Mutating a nanobody against a YceI family protein

The target is a YceI family protein from a Xanthomonadales bacterium.

Target sequence: MGNRHWQILAGSVLALALTGTATAADHRVSEEDSTLAFSGKVDGEAFDGQFHRFYGQIRFDADDLAKTHFAIDIETGSVDTDSSERDEALATPEWFNSALFPAARFEAEGARVDGDGYRSDGQLTIRGRPRPVSLHYALSEDGSRLRGSARLNRIDWGLGGDDWADDEMVAHAVEVRVDVQLR

Starting nanobody, numbered sequentially along the chain: QVQLVESGGGVVQAGGSLRLSCAASGSNFTITTAAWYRQAPGNVRRLVAAISVESGITNYEDSVRGRFTISRDNAENTVSLQMNSLKPEDTAIYYCNVHYLDLDTGDYEDSWGQGTQVTVSS

Predicted structure:
Amino acid sequence: MGNRHWQILAGSVLALALTGTATAADHRVSEEDSTLAFSGKVDGEAFDGQFHRFYGQIRFDADDLAKTHFAIDIETGSVDTDSSERDEALATPEWFNSALFPAARFEAEGARVDGDGYRSDGQLTIRGRPRPVSLHYALSEDGSRLRGSARLNRIDWGLGGDDWADDEMVAHAVEVRVDVQLR
Amino acid sequence: QVQLVESGGGVVQAGGSLRLSCAASGSNFTITTAAWYRQAPGNVRRLVAAISVESGITNYEDSVRGRFTISRDNAENTVSLQMNSLKPEDTAIYYCNVHYLDLDTGDYEDSWGQGTQVTVSS
């Protein structure tokens, strides 16, 4: 008799487990059903690119934004601009230097409300160089997708080397767009 | 500035194995990327393997893929290259290279070791 009362109370502690499930979930993200894209300009004309391999974790906590977390790895050799010549150039030492720096990485802690969405300030490491980057994003109505953008200056990571350091042929600004399935 | 010391080189028969080690020392730094290069007699120095330390993502020259493994040890600031199934064409001076954040200055820098000889006899 006494042991069953305690077992029932342990079952009633299940209500505490329900409160725990409402606070946060760690989501795995990858390229499956997701995109990581960017736009640049060459000779005044825009081009688009994407990375075919990226993965990591996102925790978004609408009830406690300070617990929001991003940790995303990006395989730099997976870049695809629909131009084999541009993709080869992007892998060279002047650009991603993908042989030496096979991964880029975004990390951020916390979030704040920003207009109709959110902002997370983090570090983006490219070519082994961590630099501050702000991600602006919103979640879909059902919370299953995160869509966001960032504006980068490629020179902050030395992308383009000495030959492309000015913006006469290749613009400094790079627009990043993400649309990821939160699993 | 971070100082690098390679060890583990030597003479080995074809088909043998060697493990190179690179110990980094200095004040208050964090390694972000580590690599091994090699330079055969009469050739330019070429990348052999690289590791992004935080992510663990690696890259290898095609001729060593599947035979060589770059890793970091549990002891911080040590990077290793396990070289298996060695061939005479692997004979070279092997150099360690690390990229690091200097935590005192916030500067991004890199350092090179002095090299260690690997000789593979037939």

Every structure and every verdict on binding here comes from computed models of the complex, and none is measured.

Does mutating the binder's Thr32 to Asn, Ile57 to Arg, His99 to Leu and Tyr108 to His raise, lower or preserve predicted binding? It lowers it sharply, and the mutant finds no reliable pose. In the starting design, Thr32 in CDR1 hydrogen-bonds to the backbone of target Gly128, and Ile57 in CDR2 rests on target Tyr55, Pro102 and Ala103. In CDR3, His99 lies against target Leu100 and Phe101, while Tyr108 bonds to the target's Arg127 backbone. Arginine may suit that largely nonpolar site at 57 poorly, but we cannot single out one mutation. The starting design remains the incumbent, our best so far.

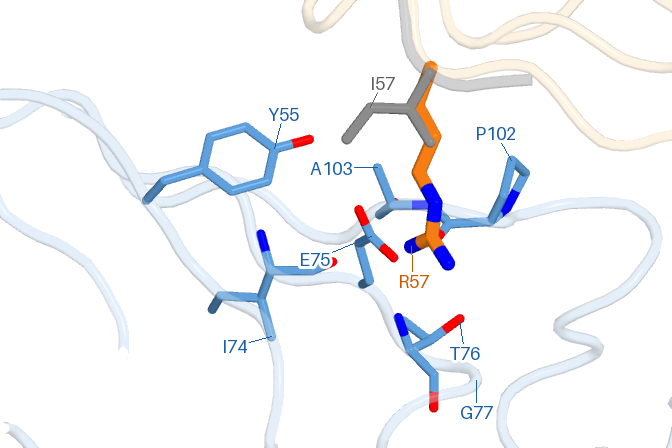
Ile57 to Arg, laid onto the incumbent's pose near target Tyr55, Pro102 and Ala103, with the old side chain gray, the new one orange and target residues blue. Here and below, any dashes link polar atoms that lie close in one sampled model; the text follows the consensus of the predictions, so the two can differ.

How would you describe the impact of Asn59 to Pro on binding? Strongly negative, most likely. Asn59, in the binder's CDR2, hydrogen-bonds to the backbone of target Ala99 and touches Ala99 and Pro102. With proline, the model cannot place the binder confidently. Proline has no hydrogen-bond donor and restricts its own backbone, so it may both remove the bond and distort the binder locally.

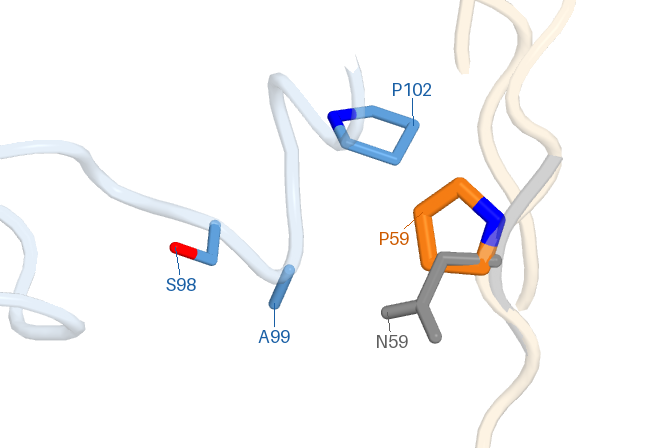
Asn59 to Pro, laid onto the incumbent's pose beside target Ser98, Ala99 and Pro102.

Is a mutant with Glu54 to Gly, Ile57 to Leu, Asp102 to Asn and Tyr108 to Phe predicted to strengthen or weaken binding? To weaken it greatly, with no dependable pose. The binder's Glu54 lies against target Arg105, close to the like-charged Glu107, while its Asp102 has no lasting contact. Glycine gives up the side chain at 54, leucine branches differently from isoleucine, and phenylalanine lacks tyrosine's hydroxyl. Any of these could contribute.

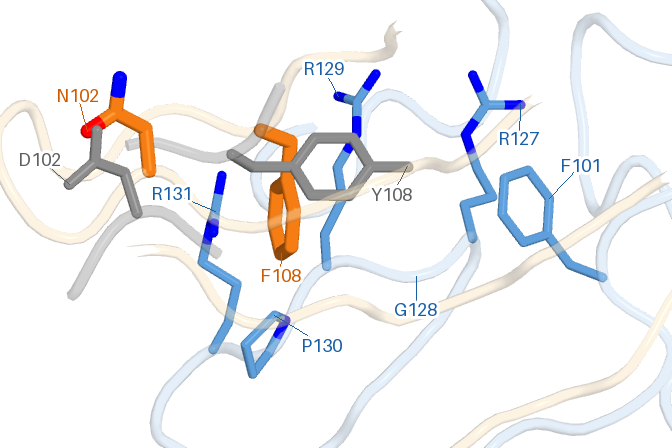
Tyr108 to Phe and Asp102 to Asn, laid onto the incumbent's pose near target Phe101 and Arg127 through Arg131.

Were the binder to carry Thr58 to Leu and Tyr108 to Phe, how would it fare against the incumbent? Likely far worse. The binder's Thr58 only grazes target Pro102, whereas Tyr108 lies along target Gly128 and Arg129 and bonds to the Arg127 backbone. The mutant has no trustworthy pose. It is tempting to blame the missing hydroxyl at 108, but the bulkier, nonpolar leucine in CDR2 could equally be responsible.

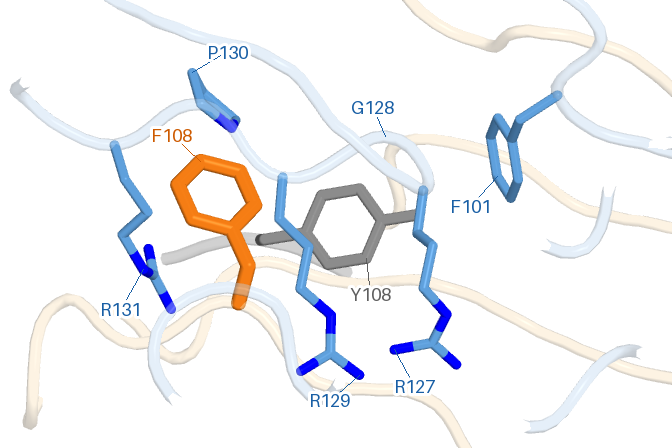
Tyr108 to Phe, with target Phe101 and Arg127 through Arg131.

Say we engineer Asp110 to Glu into the binder. Gain, loss or no real change? A large predicted gain, and this mutant becomes the incumbent. The side chain, in CDR3, keeps its charge and grows by one methylene. Neither version makes steady contact with the target, so the contacts do not explain the result. An indirect effect on the loop's shape is possible.

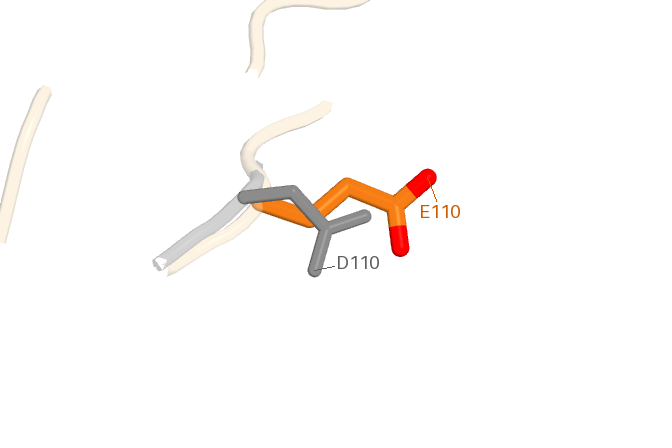
Asp110 to Glu, with no target residue close enough to be drawn.

Is binding diminished in a mutant with Asn59 to Lys and Tyr108 to Val? Yes, heavily, by prediction, and no convincing pose emerges. In this incumbent, the binder's Tyr108 runs along target Gly128 to Arg131 and hydrogen-bonds to the Pro130 backbone. Valine is shorter and cannot form that side-chain bond, while lysine may be too long to reproduce Asn59's bond to target Ala99. Since proline alone at 59 also fares badly, that position is a reasonable suspect.

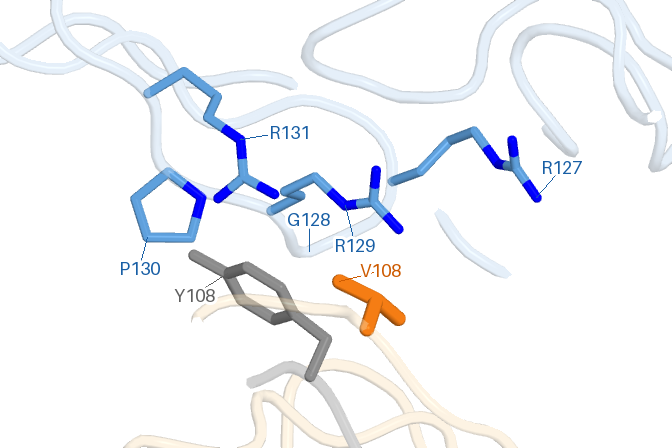
Tyr108 to Val, beside target Arg127 through Arg131.

Does Thr33 to Asn raise, lower or preserve binding? It lowers it in the model, though not drastically. Thr33, in the binder's CDR1, touches both Leu100 and Phe101 of the target, and asparagine retains only Phe101. Trading threonine's methyl-bearing branch for a polar amide probably covers this hydrophobic pair less well.

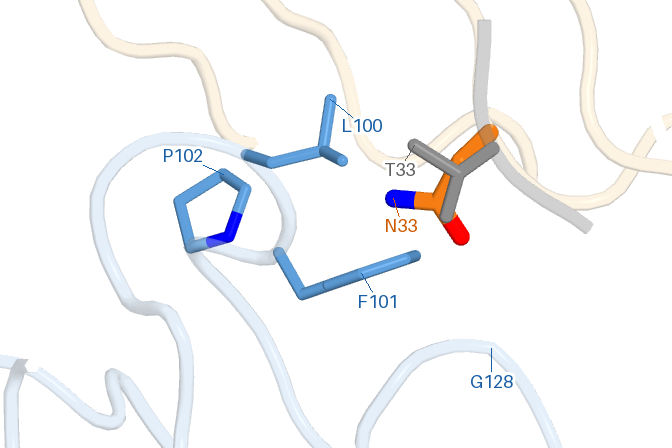
Thr33 to Asn, with target Leu100, Phe101, Pro102 and Gly128.

What impact would you expect from Asn28 to Ile, Thr33 to Asn, Glu54 to Arg and Leu103 to Glu together? Strongly positive, most likely, and all four pass into the new incumbent. Where the binder's Glu54 sat near the negative charge of target Glu107, Arg54 forms a salt bridge, although it now has the positive target Arg105 as a neighbor. The binder's Ser55 also gains a hydrogen bond to target Asp73. Binder positions 28 and 103 have no steady contact before or after, and both Asn33 and His99 lose touch with target Leu100. The charge reversal is the most appealing explanation, but it is not isolated here. Notice that Asn33, a setback alone, comes along with the rest.

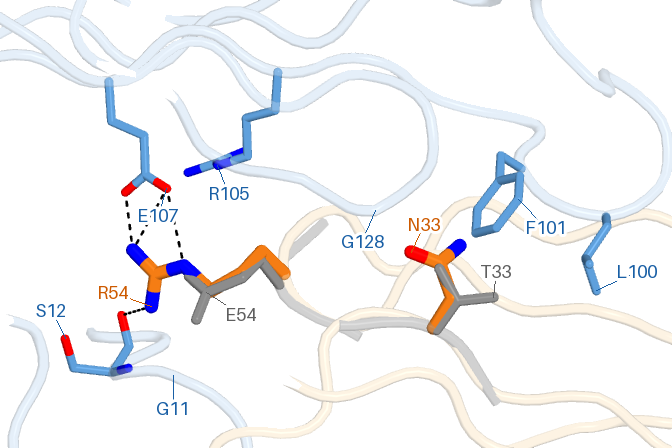
Glu54 to Arg and Thr33 to Asn, with the old binder laid onto the new pose near target Leu100, Phe101, Arg105 and Glu107.

Is Ser52 to Asp predicted to strengthen or weaken binding? To weaken it considerably. Ser52, in the binder's CDR2, hydrogen-bonds to the backbone of target Ala103. Aspartate still touches Ala103 but loses the bond, and as the pose shifts, the bonds from Ser55 to target Asp73 and from Tyr108 to target Pro130 go too. The site seems to favor a small hydroxyl, which can donate a hydrogen bond as a carboxylate cannot.

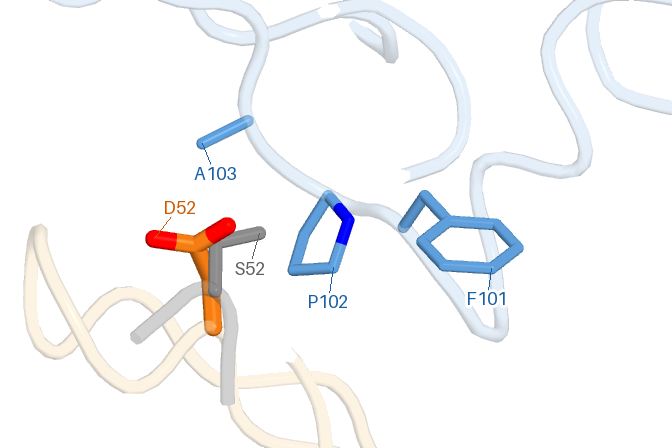
Ser52 to Asp, beside target Phe101, Pro102 and Ala103.

With Phe29 to Ile and Tyr108 to Ala, how would the binder fare against the incumbent? Likely better, by a clear but moderate step, and both mutations are kept. Binder position 29 makes no steady contact either way. Ala108 gives up tyrosine's bond to target Pro130 and merely brushes Gly128 and Arg129. The binder settles a little differently: its Leu101 reaches target Pro130, Ser52 meets Pro102, and His99 regains Leu100. In exchange, its Thr32 leaves target Gly128 and Leu47 leaves Leu100. Removing the ring may make room for this fit, though Ile29 could also contribute. Tyr108, for all its contacts, is dispensable in this setting.

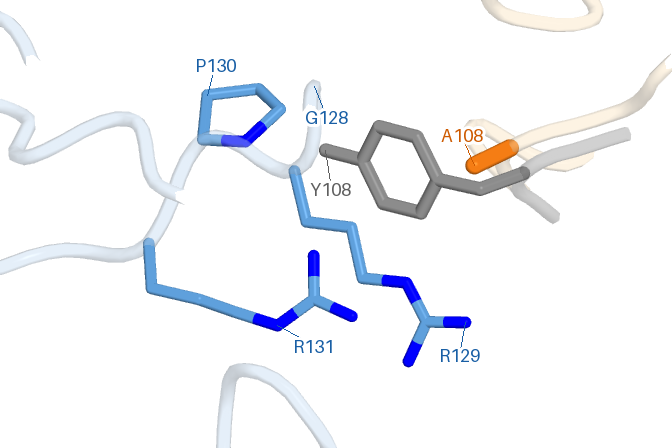
Tyr108 to Ala, with target Gly128 through Arg131.

Say we introduce Asn33 to Ser, Ser55 to Gly, Ile57 to Leu and Asn97 to Arg. Gain, loss or no real change? A large predicted loss, with the binder in a different pose. Its Ser33 now bonds to target Glu94, Leu57 lies among target Val42, Trp95, Trp164 and others, and Arg97 pairs with target Asp163. Gly55 has nothing to replace serine's bond to target Asp73. The new contacts look attractive individually, yet they belong to a much less favored complex.

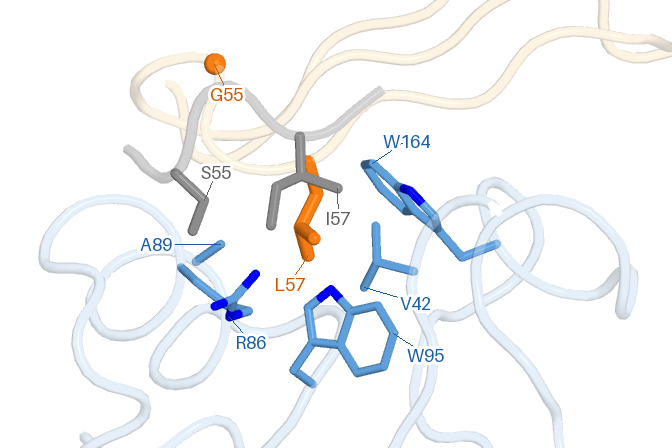
Ile57 to Leu and Ser55 to Gly, with the old binder laid onto the new pose near target Val42, Arg86, Ala89, Trp95 and Trp164.

Is binding diminished with Ser52 to Tyr and Arg54 to Lys? Yes, severely, the model suggests, and it offers no firm pose. The binder's Ser52 fits against target Pro102 and Ala103, where a tyrosine ring may have no room. Lysine preserves the charge that Arg54 presents to target Glu107, albeit with less reach. Position 52 seems the likelier cause, given aspartate's result there, but lysine is not tested alone.

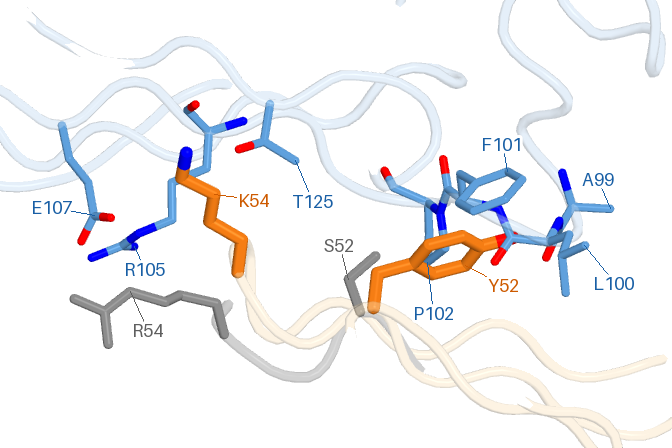
Ser52 to Tyr and Arg54 to Lys, laid onto the incumbent's pose near target Phe101, Pro102, Arg105 and Glu107.

Does Leu101 to Arg raise, lower or preserve predicted binding? It lowers it substantially. Both side chains at this CDR3 position touch target Pro130, but the binder's Ser52 loses target Pro102 and its His99 loses Leu100. New contacts from Leu47 to target Leu100 and from Ala108 to target Arg129 evidently do not compensate. Pro130 is flanked by two arginines, so an added positive charge may be unwelcome there.

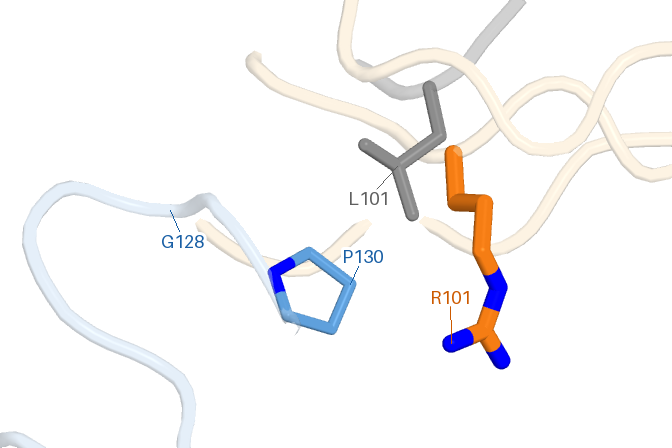
Leu101 to Arg, beside target Gly128 and Pro130.

How would you describe the combined impact of Ser52 to Asp, Thr58 to Phe, Asn97 to Leu and His99 to Asp? Very negative, most likely, with no credible pose. The binder's Thr58 and Asn97 only skim target Pro102 and Leu100, respectively. Asp52 is already costly alone in an earlier incumbent, and Asp99 would put a charge where histidine covers target Leu100 and Phe101. Both aspartates are plausible causes, but their shares cannot be separated.

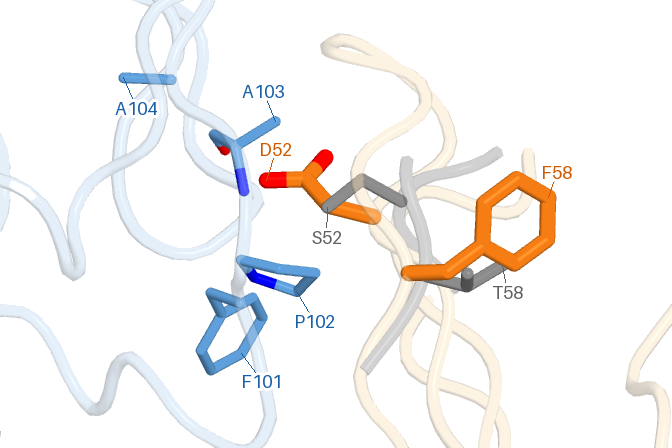
Ser52 to Asp and Thr58 to Phe, laid onto the incumbent's pose near target Phe101 through Ala104.

Is Arg54 to Thr predicted to strengthen or weaken binding? To weaken it, plainly if not severely. Threonine still touches target Arg105 and removes the like-charge pairing with it, but it forfeits the salt bridge to target Glu107. This single mutation suggests that the bridge is worth more than the neighboring repulsion costs.

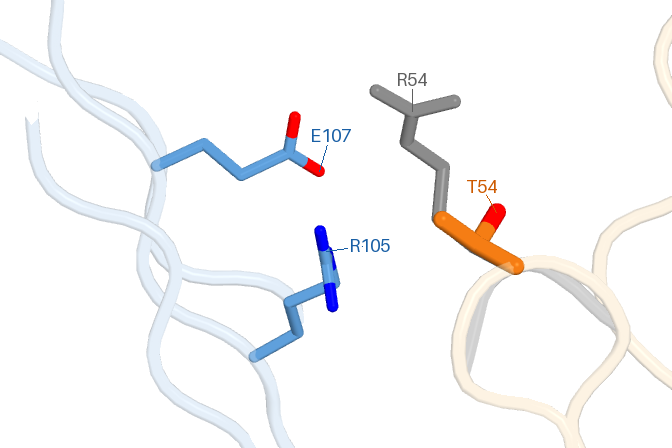
Arg54 to Thr, with target Arg105 and Glu107.

Were the binder to carry Ala50 to Asp, how would it compare with the incumbent? Likely far worse. Ala50, in the binder's CDR2, sets its methyl group against target Leu100, and with aspartate the complex has no well-defined pose. A larger, charged group would probably have to shed its water against that leucine and get little in return.

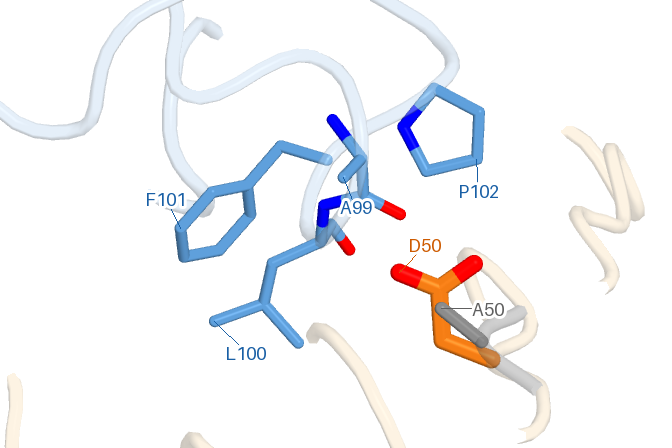
Ala50 to Asp, laid onto the incumbent's pose near target Ala99 through Pro102.

Say we engineer in Asn97 to Arg alone. Gain, loss or no real change? A large predicted loss. Asparagine, at the base of the binder's CDR3, makes only glancing contact with target Leu100. Arginine forms a salt bridge with target Asp163, again in a different pose. It may fit poorly beside Leu100, or be drawn toward the acidic site, and it could be enough to explain the earlier relocation.

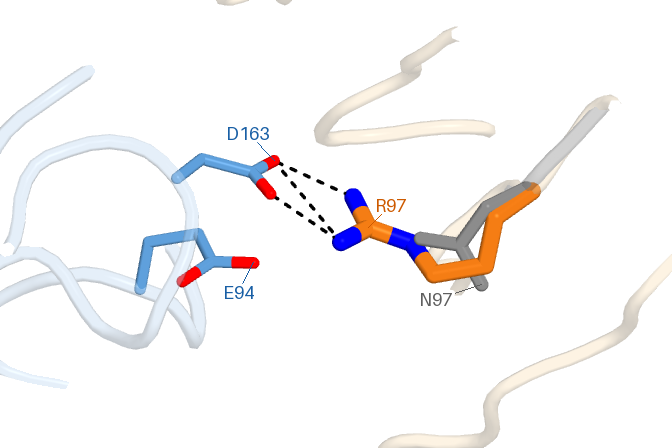
Asn97 to Arg, with the old binder laid onto the new pose near target Glu94 and Asp163.

The best design overall is therefore the incumbent established by Phe29 to Ile and Tyr108 to Ala, which also carries Asn28 to Ile, Thr33 to Asn, Glu54 to Arg, Leu103 to Glu and Asp110 to Glu. It is modelled with a confident interface and predicted to bind far better than the start.

Final sequence: QVQLVESGGGVVQAGGSLRLSCAASGSIITITNAAWYRQAPGNVRRLVAAISVRSGITNYEDSVRGRFTISRDNAENTVSLQMNSLKPEDTAIYYCNVHYLDEDTGDAEESWGQGTQVTVSS

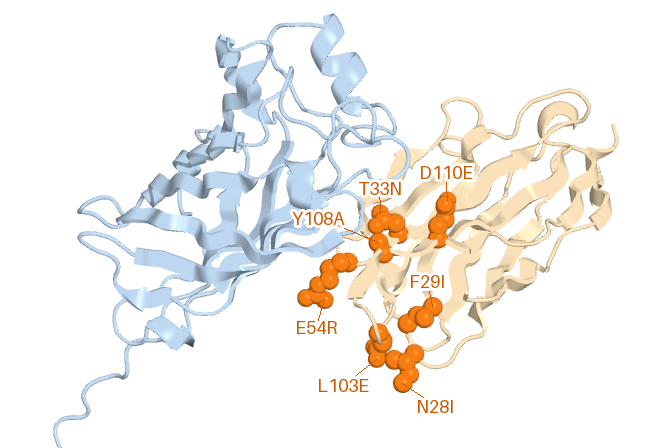
The final complex, with the target pale blue, the binder pale orange and side chains that differ from the start as orange spheres.

So what does this target want? The predictions favor a binder that covers the target's nonpolar loop from Ala99 to Pro102 with largely uncharged side chains: Leu47, a small Ala50, Ile57, His99 and residue 33, where threonine beats asparagine in the one direct comparison. Around these, they favor compact hydrogen-bonding residues in CDR2, with Ser52 on the target's Ala103 backbone, Asn59 on its Ala99 backbone and Ser55 on its Asp73. They also favor arginine at binder position 54 for target Glu107, and a nonpolar leucine at 101 for target Pro130. Binder position 108 can be small, and Glu110 helps for reasons the contacts do not reveal. They disfavor aspartate at binder positions 50 and 52, proline at 59 and arginine at 97 or 101, and a new salt bridge counts for little when it comes at the price of the pose.